# Mutating a minibinder against Spt5

The target is transcription elongation factor Spt5 from Thermoproteota.

Target sequence: METQKRSTRFYAIRTTAGQEINVALLIENRVKASKLDIRSIIVPPGIKGYIILEAPGLHIVYEAIRDIKHVKGQAPGLVSFDDVERALVPKPVIEGLSPGDTVEIIAGPFRGMKATVVRVELAKNEVVLNILESSFPLQITVPGDYVKLVKKKE

Starting binder: MKRKFKVAAFLNEKGEIEAYIRAEVDEEDEFQLPSEEALKLAELMIKEYGASLYEAEIEDNKIKLKKLN

A model of the two together, with the target as the first chain:
Amino acid sequence: METQKRSTRFYAIRTTAGQEINVALLIENRVKASKLDIRSIIVPPGIKGYIILEAPGLHIVYEAIRDIKHVKGQAPGLVSFDDVERALVPKPVIEGLSPGDTVEIIAGPFRGMKATVVRVELAKNEVVLNILESSFPLQITVPGDYVKLVKKKE
Amino acid sequence: MKRKFKVAAFLNEKGEIEAYIRAEVDEEDEFQLPSEEALKLAELMIKEYGASLYEAEIEDNKIKLKKLN
Repeated sequence: METQKRSTRFYAIRTTAGQEINVALLIENRVKASKLDIRSIIVPPGIKGYIILEAPGLHIVYEAIRDIKHVKGQAPGLVSFDDVERALVPKPVIEGLSPGDTVEIIAGPFRGMKATVVRVELAKNEVVLNILESSFPLQITVPGDYVKLVKKKE
Repeated sequence: MKRKFKVAAFLNEKGEIEAYIRAEVDEEDEFQLPSEEALKLAELMIKEYGASLYEAEIEDNKIKLKKLN
């Protein structure tokens, strides 16, 4: 994969915590109405008080957020693509897993099967699973990216 | 005017949006599409965070979602 040239930049916008979605929707309305060149609007999971706008320049961001309720201003500094990726892809999937959670295996020889988390090995990015859909009890260890959460234990 | 676009979104147990990224815009929207990087991030939200793809429509500063698939 070639090193990609960015024609746009990502800008973090401070908001009142809990108002991120409302701010994003108000900006979406303005972008459409004023035909602003905002390429994407991102509300990251797990982070409160911020949204991210993708635009070719800061002046476009400023127009998009002008007089929007609950906007506290632009956060200082530029946000790199890697920072945006980390904000959207939370800490390793396995950090959100707890013993007792139900996952689906999405890669490897057990693909398509559901399992219960036995324990999480964060340092190795591995998860120990009990396969409950097999005809016999089976405990396996898979890489953390081989699973997706289906249901939290609650 | 009716505004439809697609989002990758995660909803809380109350059905409210907790996180989203615009995945594409309606054909009627002549603005620049999200970058390939932003679209890839939307896919990661679906795969890694449990987000789903929705068709979004904004009316009176409220959003209506229709799950796609």

Every structure here is a prediction, and every verdict on binding is computed from those models rather than measured.

## The binder's helix and nearby loops

The first mutant, I17W+Y49N, changes binder Ile17 in a loop and Tyr49 in the helix. Neither has assignable contacts, because the starting design cannot be placed reliably on the target. Predicted affinity is essentially unchanged. The placement stays uncertain, and the starting design remains the template, the sequence on which further mutations are made.

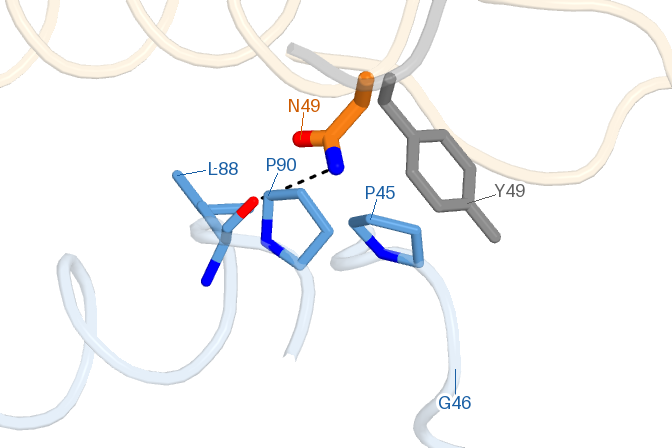
Y49N near target Pro45, Leu88 and Pro90, with the old side chain in gray, the new one in orange and target residues in blue. Each close-up shows one of several predicted models, with close polar atoms joined by dashes; only those that persist from model to model count as bonds in the text.

A38E puts an acid in place of the binder's helical Ala38, whose partners are likewise unknown. The predicted effect is negative. With no dependable model of the complex, contacts cannot explain why.

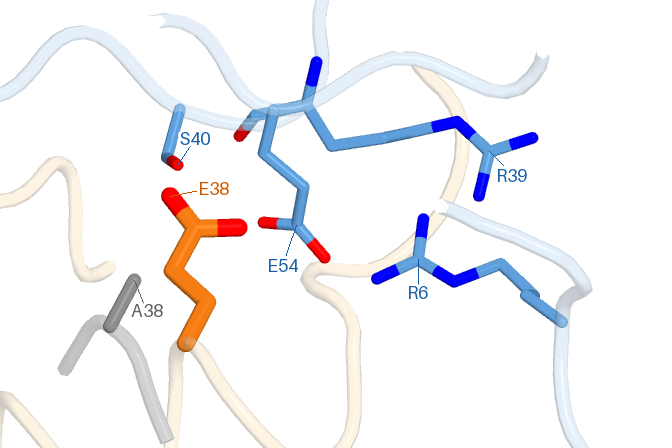
A38E with target Arg6, Arg39, Ser40 and Glu54.

L44K replaces binder Leu44, another helix residue with no established partner. This mutant is a better predicted binder and becomes the template. Lys44 forms a salt bridge with target Glu85, and the complex now has a credible pose. The charge pair probably helps fix the helix in one position.

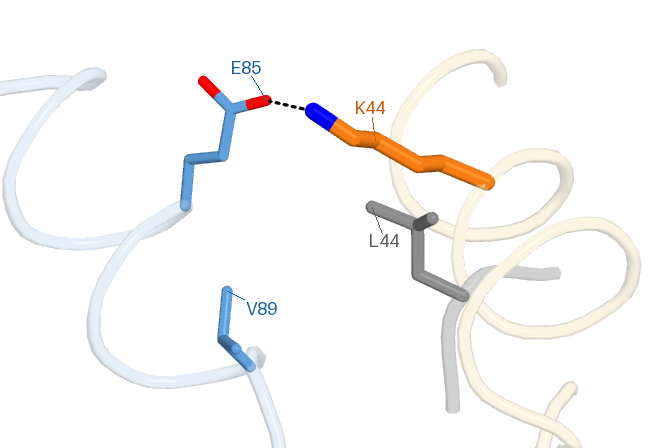
L44K beside target Glu85 and Val89.

A8Y+V25E+E27G alters two binder strand residues, Ala8 and Val25, and the loop residue Glu27, none of which touches the target consistently. Predicted affinity is much lower. The pose becomes unreliable again, perhaps because a bulky ring, a new charge or a flexible glycine disturbs the binder's own fold.

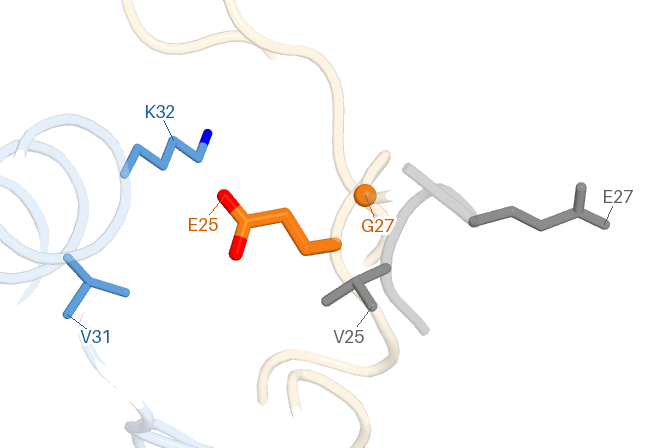
V25E and E27G with target Val31 and Lys32.

In L33K, the residue replaced is binder Leu33, which grazes target Arg39 from a loop. The predicted effect is positive, so Lys33 joins the template. Its backbone hydrogen-bonds to target Arg6, and binder Arg3 no longer sits near the like charge of target Lys32. Since the new bond uses the backbone, the benefit may come from how the loop settles.

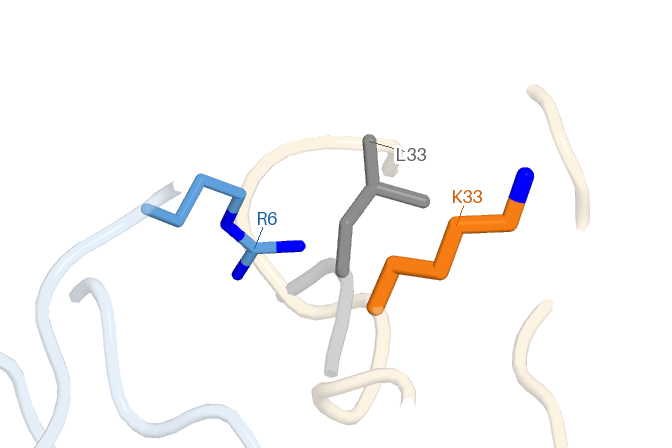
L33K next to target Arg6.

## The paired strand and the Leu88–Val89 patch

R22E reverses the charge of binder Arg22. This strand residue forms a salt bridge with target Glu28, hydrogen-bonds to the backbone of target Ile38 and Arg39, and pairs backbone to backbone with target Ile41. The result is a poorer predicted binder. Glu22 rests on target Ser40, but those bonds are gone and it lies close to Glu28, so repulsion likely replaces attraction.

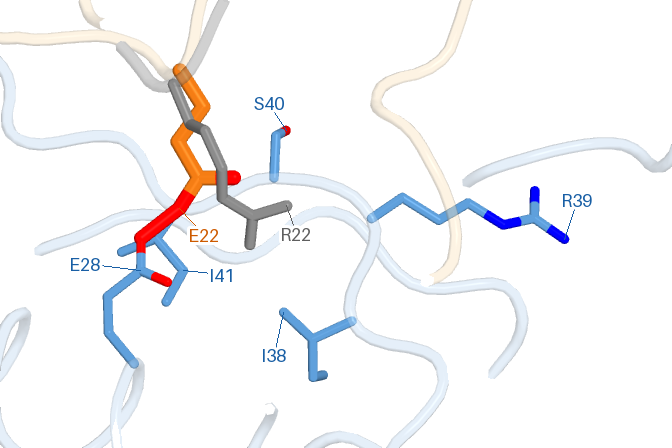
R22E among target Glu28, Ile38, Arg39, Ser40 and Ile41.

M45F+Y49K changes two binder helix residues: Met45, which lies against target Leu88, and Tyr49, which covers target Val89 and Pro90. Predicted affinity is higher, and both mutations enter the template. Phe45 reaches Val89 as well as Leu88, and binder Lys44 also meets Val89, while Lys49 only skims the target. The ring plausibly covers this hydrophobic patch better, although the two mutations are not tested separately.

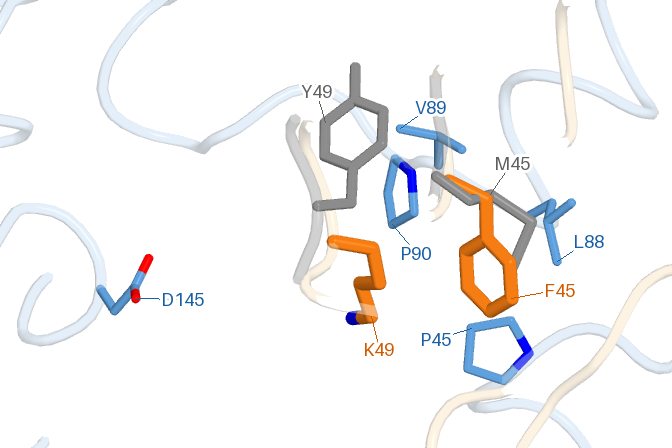
M45F and Y49K with target Pro45, Leu88, Val89 and Pro90.

A23L enlarges binder Ala23, a strand residue with no lasting target contact. The predicted effect is neutral, and the template stands. Leu23 just brushes target Arg39, and the contacts gained and lost elsewhere appear to cancel.

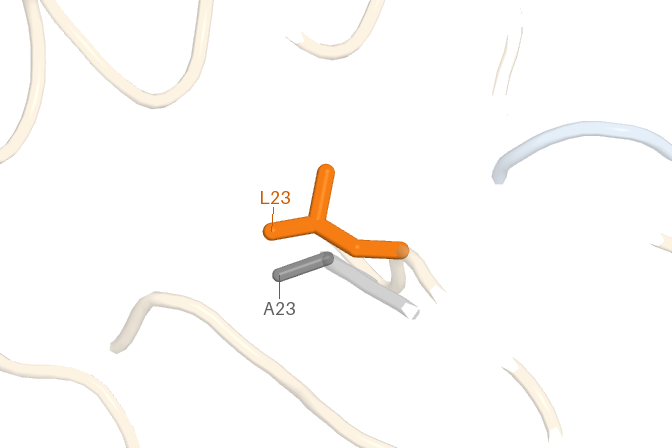
A23L, with no target residue close enough to be drawn.

Q32L+F45V+I63K touches three regions. Binder Gln32 hydrogen-bonds to the backbone of target Val31 and Leu36, Phe45 covers target Leu88 and Val89, and Ile63 leans on target Leu25. The mutant is a far poorer predicted binder. Leu32 keeps contact with Val31 but has no side-chain hydrogen bonds to offer, Val45 misses Val89, and Lys63 brings a charge to the nonpolar Ile21 and Leu25 of the target. Any of these could contribute.

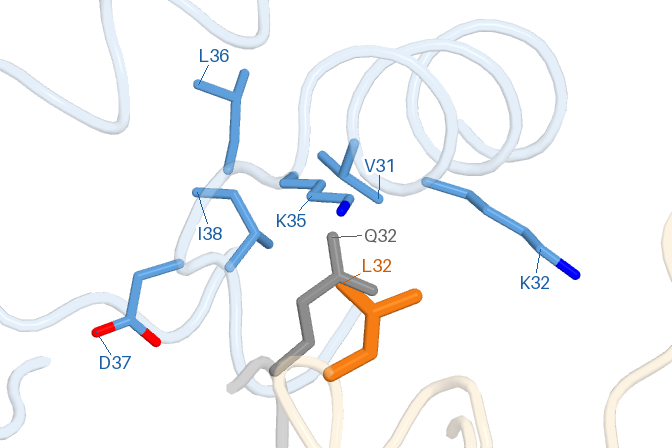
Q32L near target Val31, Lys32 and Leu36.

A9V+F45M+I46L combines a return to methionine at binder Phe45, the partner of target Leu88 and Val89, with changes to Ala9 and Ile46, which have no regular target contact. The predicted effect is strongly negative. Met45 reaches only Leu88, and binder Arg3 loses its bonds to target Glu28. Val9 and Leu46 stay off the interface but might disturb packing within the binder.

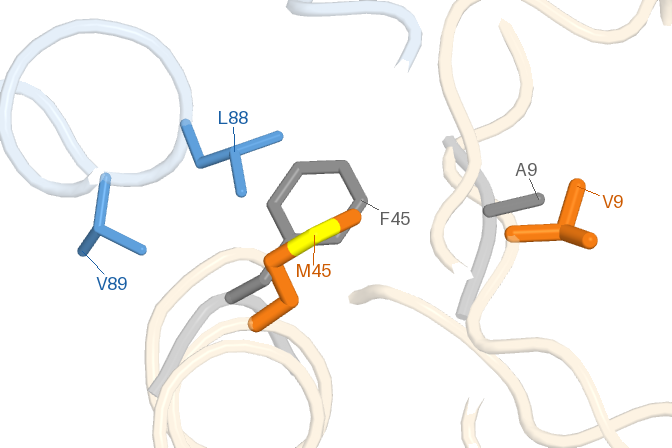
F45M and A9V with target Leu88 and Val89.

## Loop contacts and the strand edge

In K33E+E48Y+N61Q, the outgoing binder residues are Lys33, bonded through its backbone to target Arg6; Glu48, resting on target Val89; and Asn61, lightly touching target Leu25, Leu26 and Asn29. Predicted affinity is far lower. Gln61 settles against Leu26, but Glu33 lacks the Arg6 bond, Tyr48 hardly meets Val89, and binder Arg3 parts from target Glu28. The losses seem to outweigh the gains, though no one mutation can be blamed.

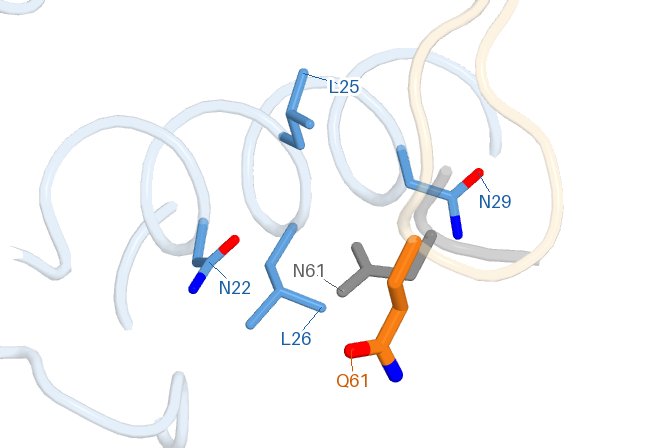
N61Q beside target Asn22, Leu25, Leu26 and Asn29.

S35L replaces binder Ser35, a loop residue hydrogen-bonded to target Glu54. This gives a much poorer predicted binder. Leu35 presses against target Thr8 and Glu54, and binder Asp29 loses its salt bridge with target Lys32. Leucine probably crowds the Glu54 carboxylate while depriving it of a polar partner.

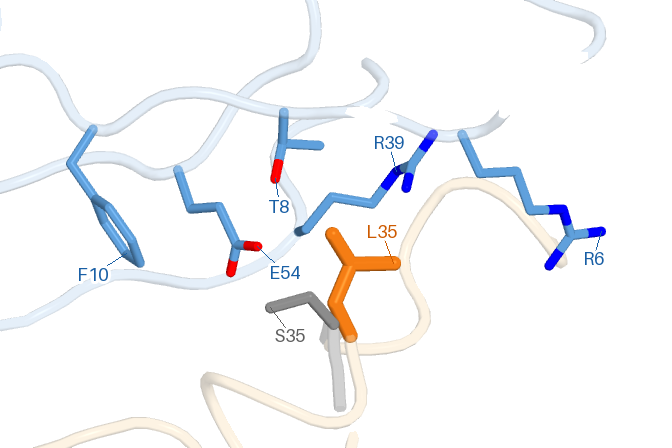
S35L with target Thr8, Phe10, Arg39 and Glu54.

E18Q+Y20N lies on the binder strand that pairs with the target. Binder Glu18 only grazes target Val43, Pro44 and Pro45, whereas Tyr20 lies across target Ile21, Ala24 and Val43 and shares backbone hydrogen bonding with Val43. The predicted effect is sharply negative, and no reliable pose remains. Loss of the tyrosine ring is the likelier cause, as asparagine is too small and polar to cover that surface, but E18Q may contribute.

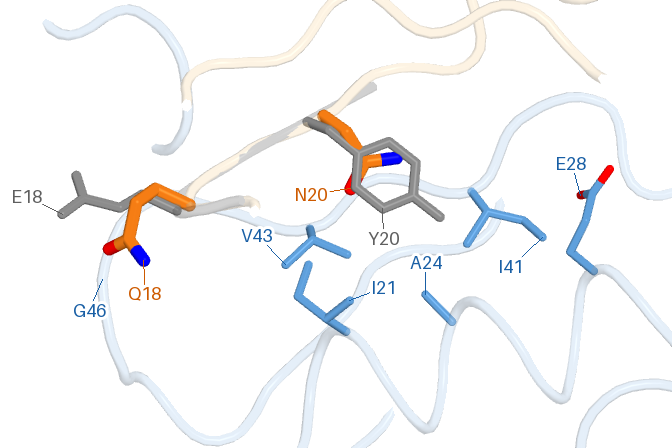
Y20N and E18Q near target Ile21, Ala24, Glu28 and Val43.

K2E+I17T+F45V changes binder Lys2, in faint contact with target Lys32; Ile17, which sits on target Ile21; and Phe45, on target Leu88 and Val89. Predicted affinity is lower. Glu2 forms no salt bridge, Thr17 scarcely reaches Ile21, and Val45 again misses Val89. Reduced hydrophobic contact is a reasonable explanation, though the mutations cannot be separated.

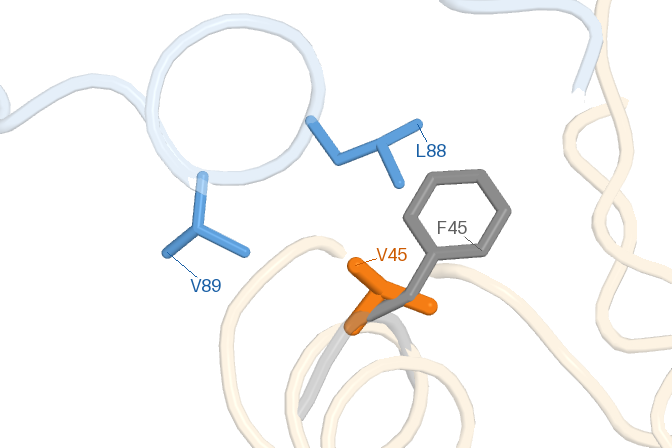
F45V facing target Leu88 and Val89.

## Along the helix face

E37D shortens binder Glu37, which rests against target Phe81. Predicted affinity is about the same, and the template keeps Glu37. Asp37 still meets Phe81, suggesting that either length of acid fits here.

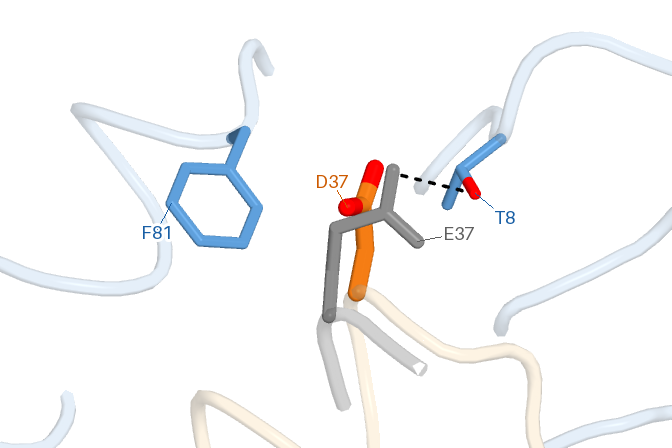
E37D with target Thr8 and Phe81.

A38D changes the neighboring binder Ala38, which in the current template lies just within reach of target Ser40, Glu54 and Phe81. The predicted effect is strongly negative, and the complex can no longer be modelled with confidence. Together with A38E, this suggests that a larger, acidic side chain fits poorly in the space near Glu54.

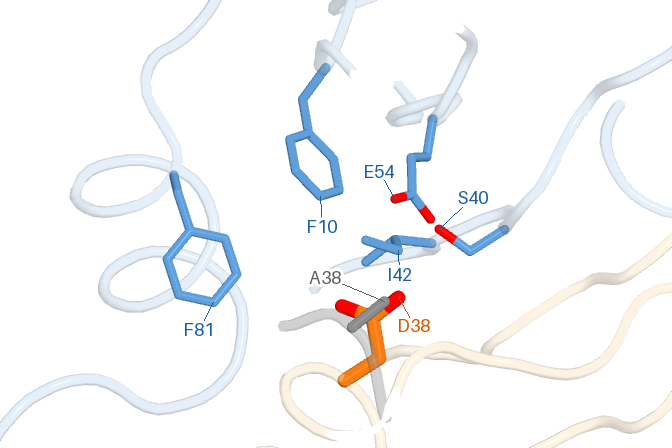
A38D overlaid on the template's pose, with target Phe10, Ser40, Ile42, Glu54 and Phe81.

A23L+E24S+E48K alters binder Ala23 and Glu24, neither in steady contact with the target, and Glu48, which lies on target Val89. The mutant is a better predicted binder and becomes the template. Lys48 keeps the Val89 contact, Leu23 brushes target Arg39, and Ser24 stays clear. Binder Arg3 shifts from target Glu28 to Asn29, and binder Glu37 gains target Phe10. Because A23L alone is neutral, the gain probably needs at least one of the other mutations. Removing acids may suit a surface bearing target Glu85, but the contacts do not settle this.

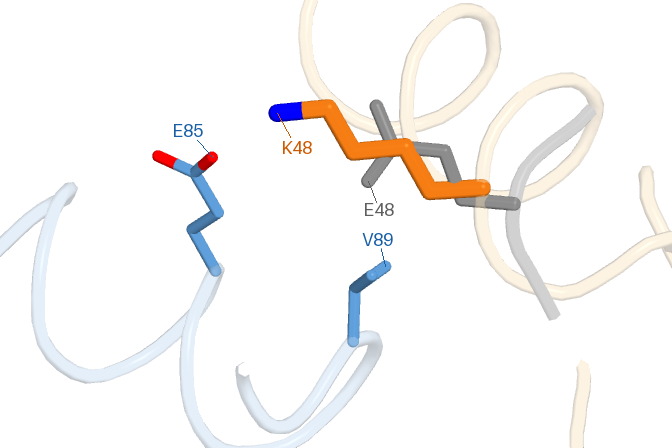
E48K near target Glu85 and Val89.

## The whole interface

The best design carries A23L+E24S+L33K+L44K+M45F+E48K+Y49K. It is a far better predicted binder than the starting design, and its interface is modelled with confidence.

Final binder: MKRKFKVAAFLNEKGEIEAYIRLSVDEEDEFQKPSEEALKLAEKFIKKKGASLYEAEIEDNKIKLKKLN

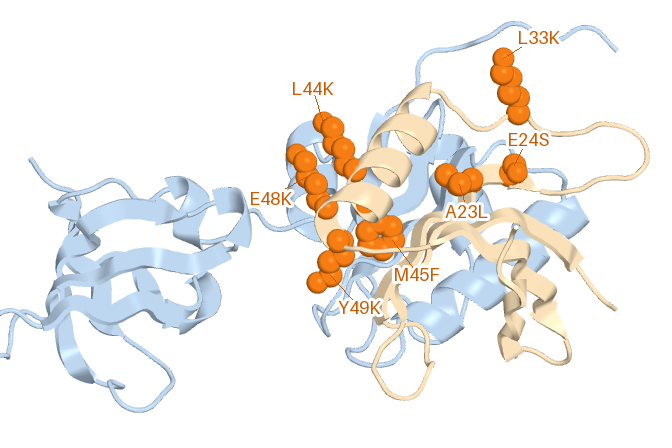
The final complex, with the target in pale blue, the binder in pale orange and side chains that differ from the start as orange spheres.

The predictions favor a binder strand paired with target Ile41 and Val43. On that strand, they favor an aromatic residue at position 20 over target Ala24 and Val43, and arginine at 22 to engage target Glu28 and the nearby backbone. In the model, binder Ile21 adds hydrophobic contact with target Ile42 and Leu88, while Ile17 covers target Ile21, and Ile58 and Ile63 cover target Leu25.

On the helix, binder Leu41 nestles among target Phe10, Phe81, Val84 and Leu88. The favored designs have lysine at 44 opposite target Glu85 and phenylalanine at 45 against target Leu88, though position 45 is only ever changed alongside others. In the preceding loop, lysine is favored over leucine at 33, and a small hydrogen-bond donor at 35 suits target Glu54.

The predictions argue against acids at binder positions 22 and 38 and against a bulky nonpolar residue at 35. More tentatively, they disfavor shrinking the side chains at 20 and 45, and making several changes to the binder's scaffold on the assumption that residues off the interface are free to vary.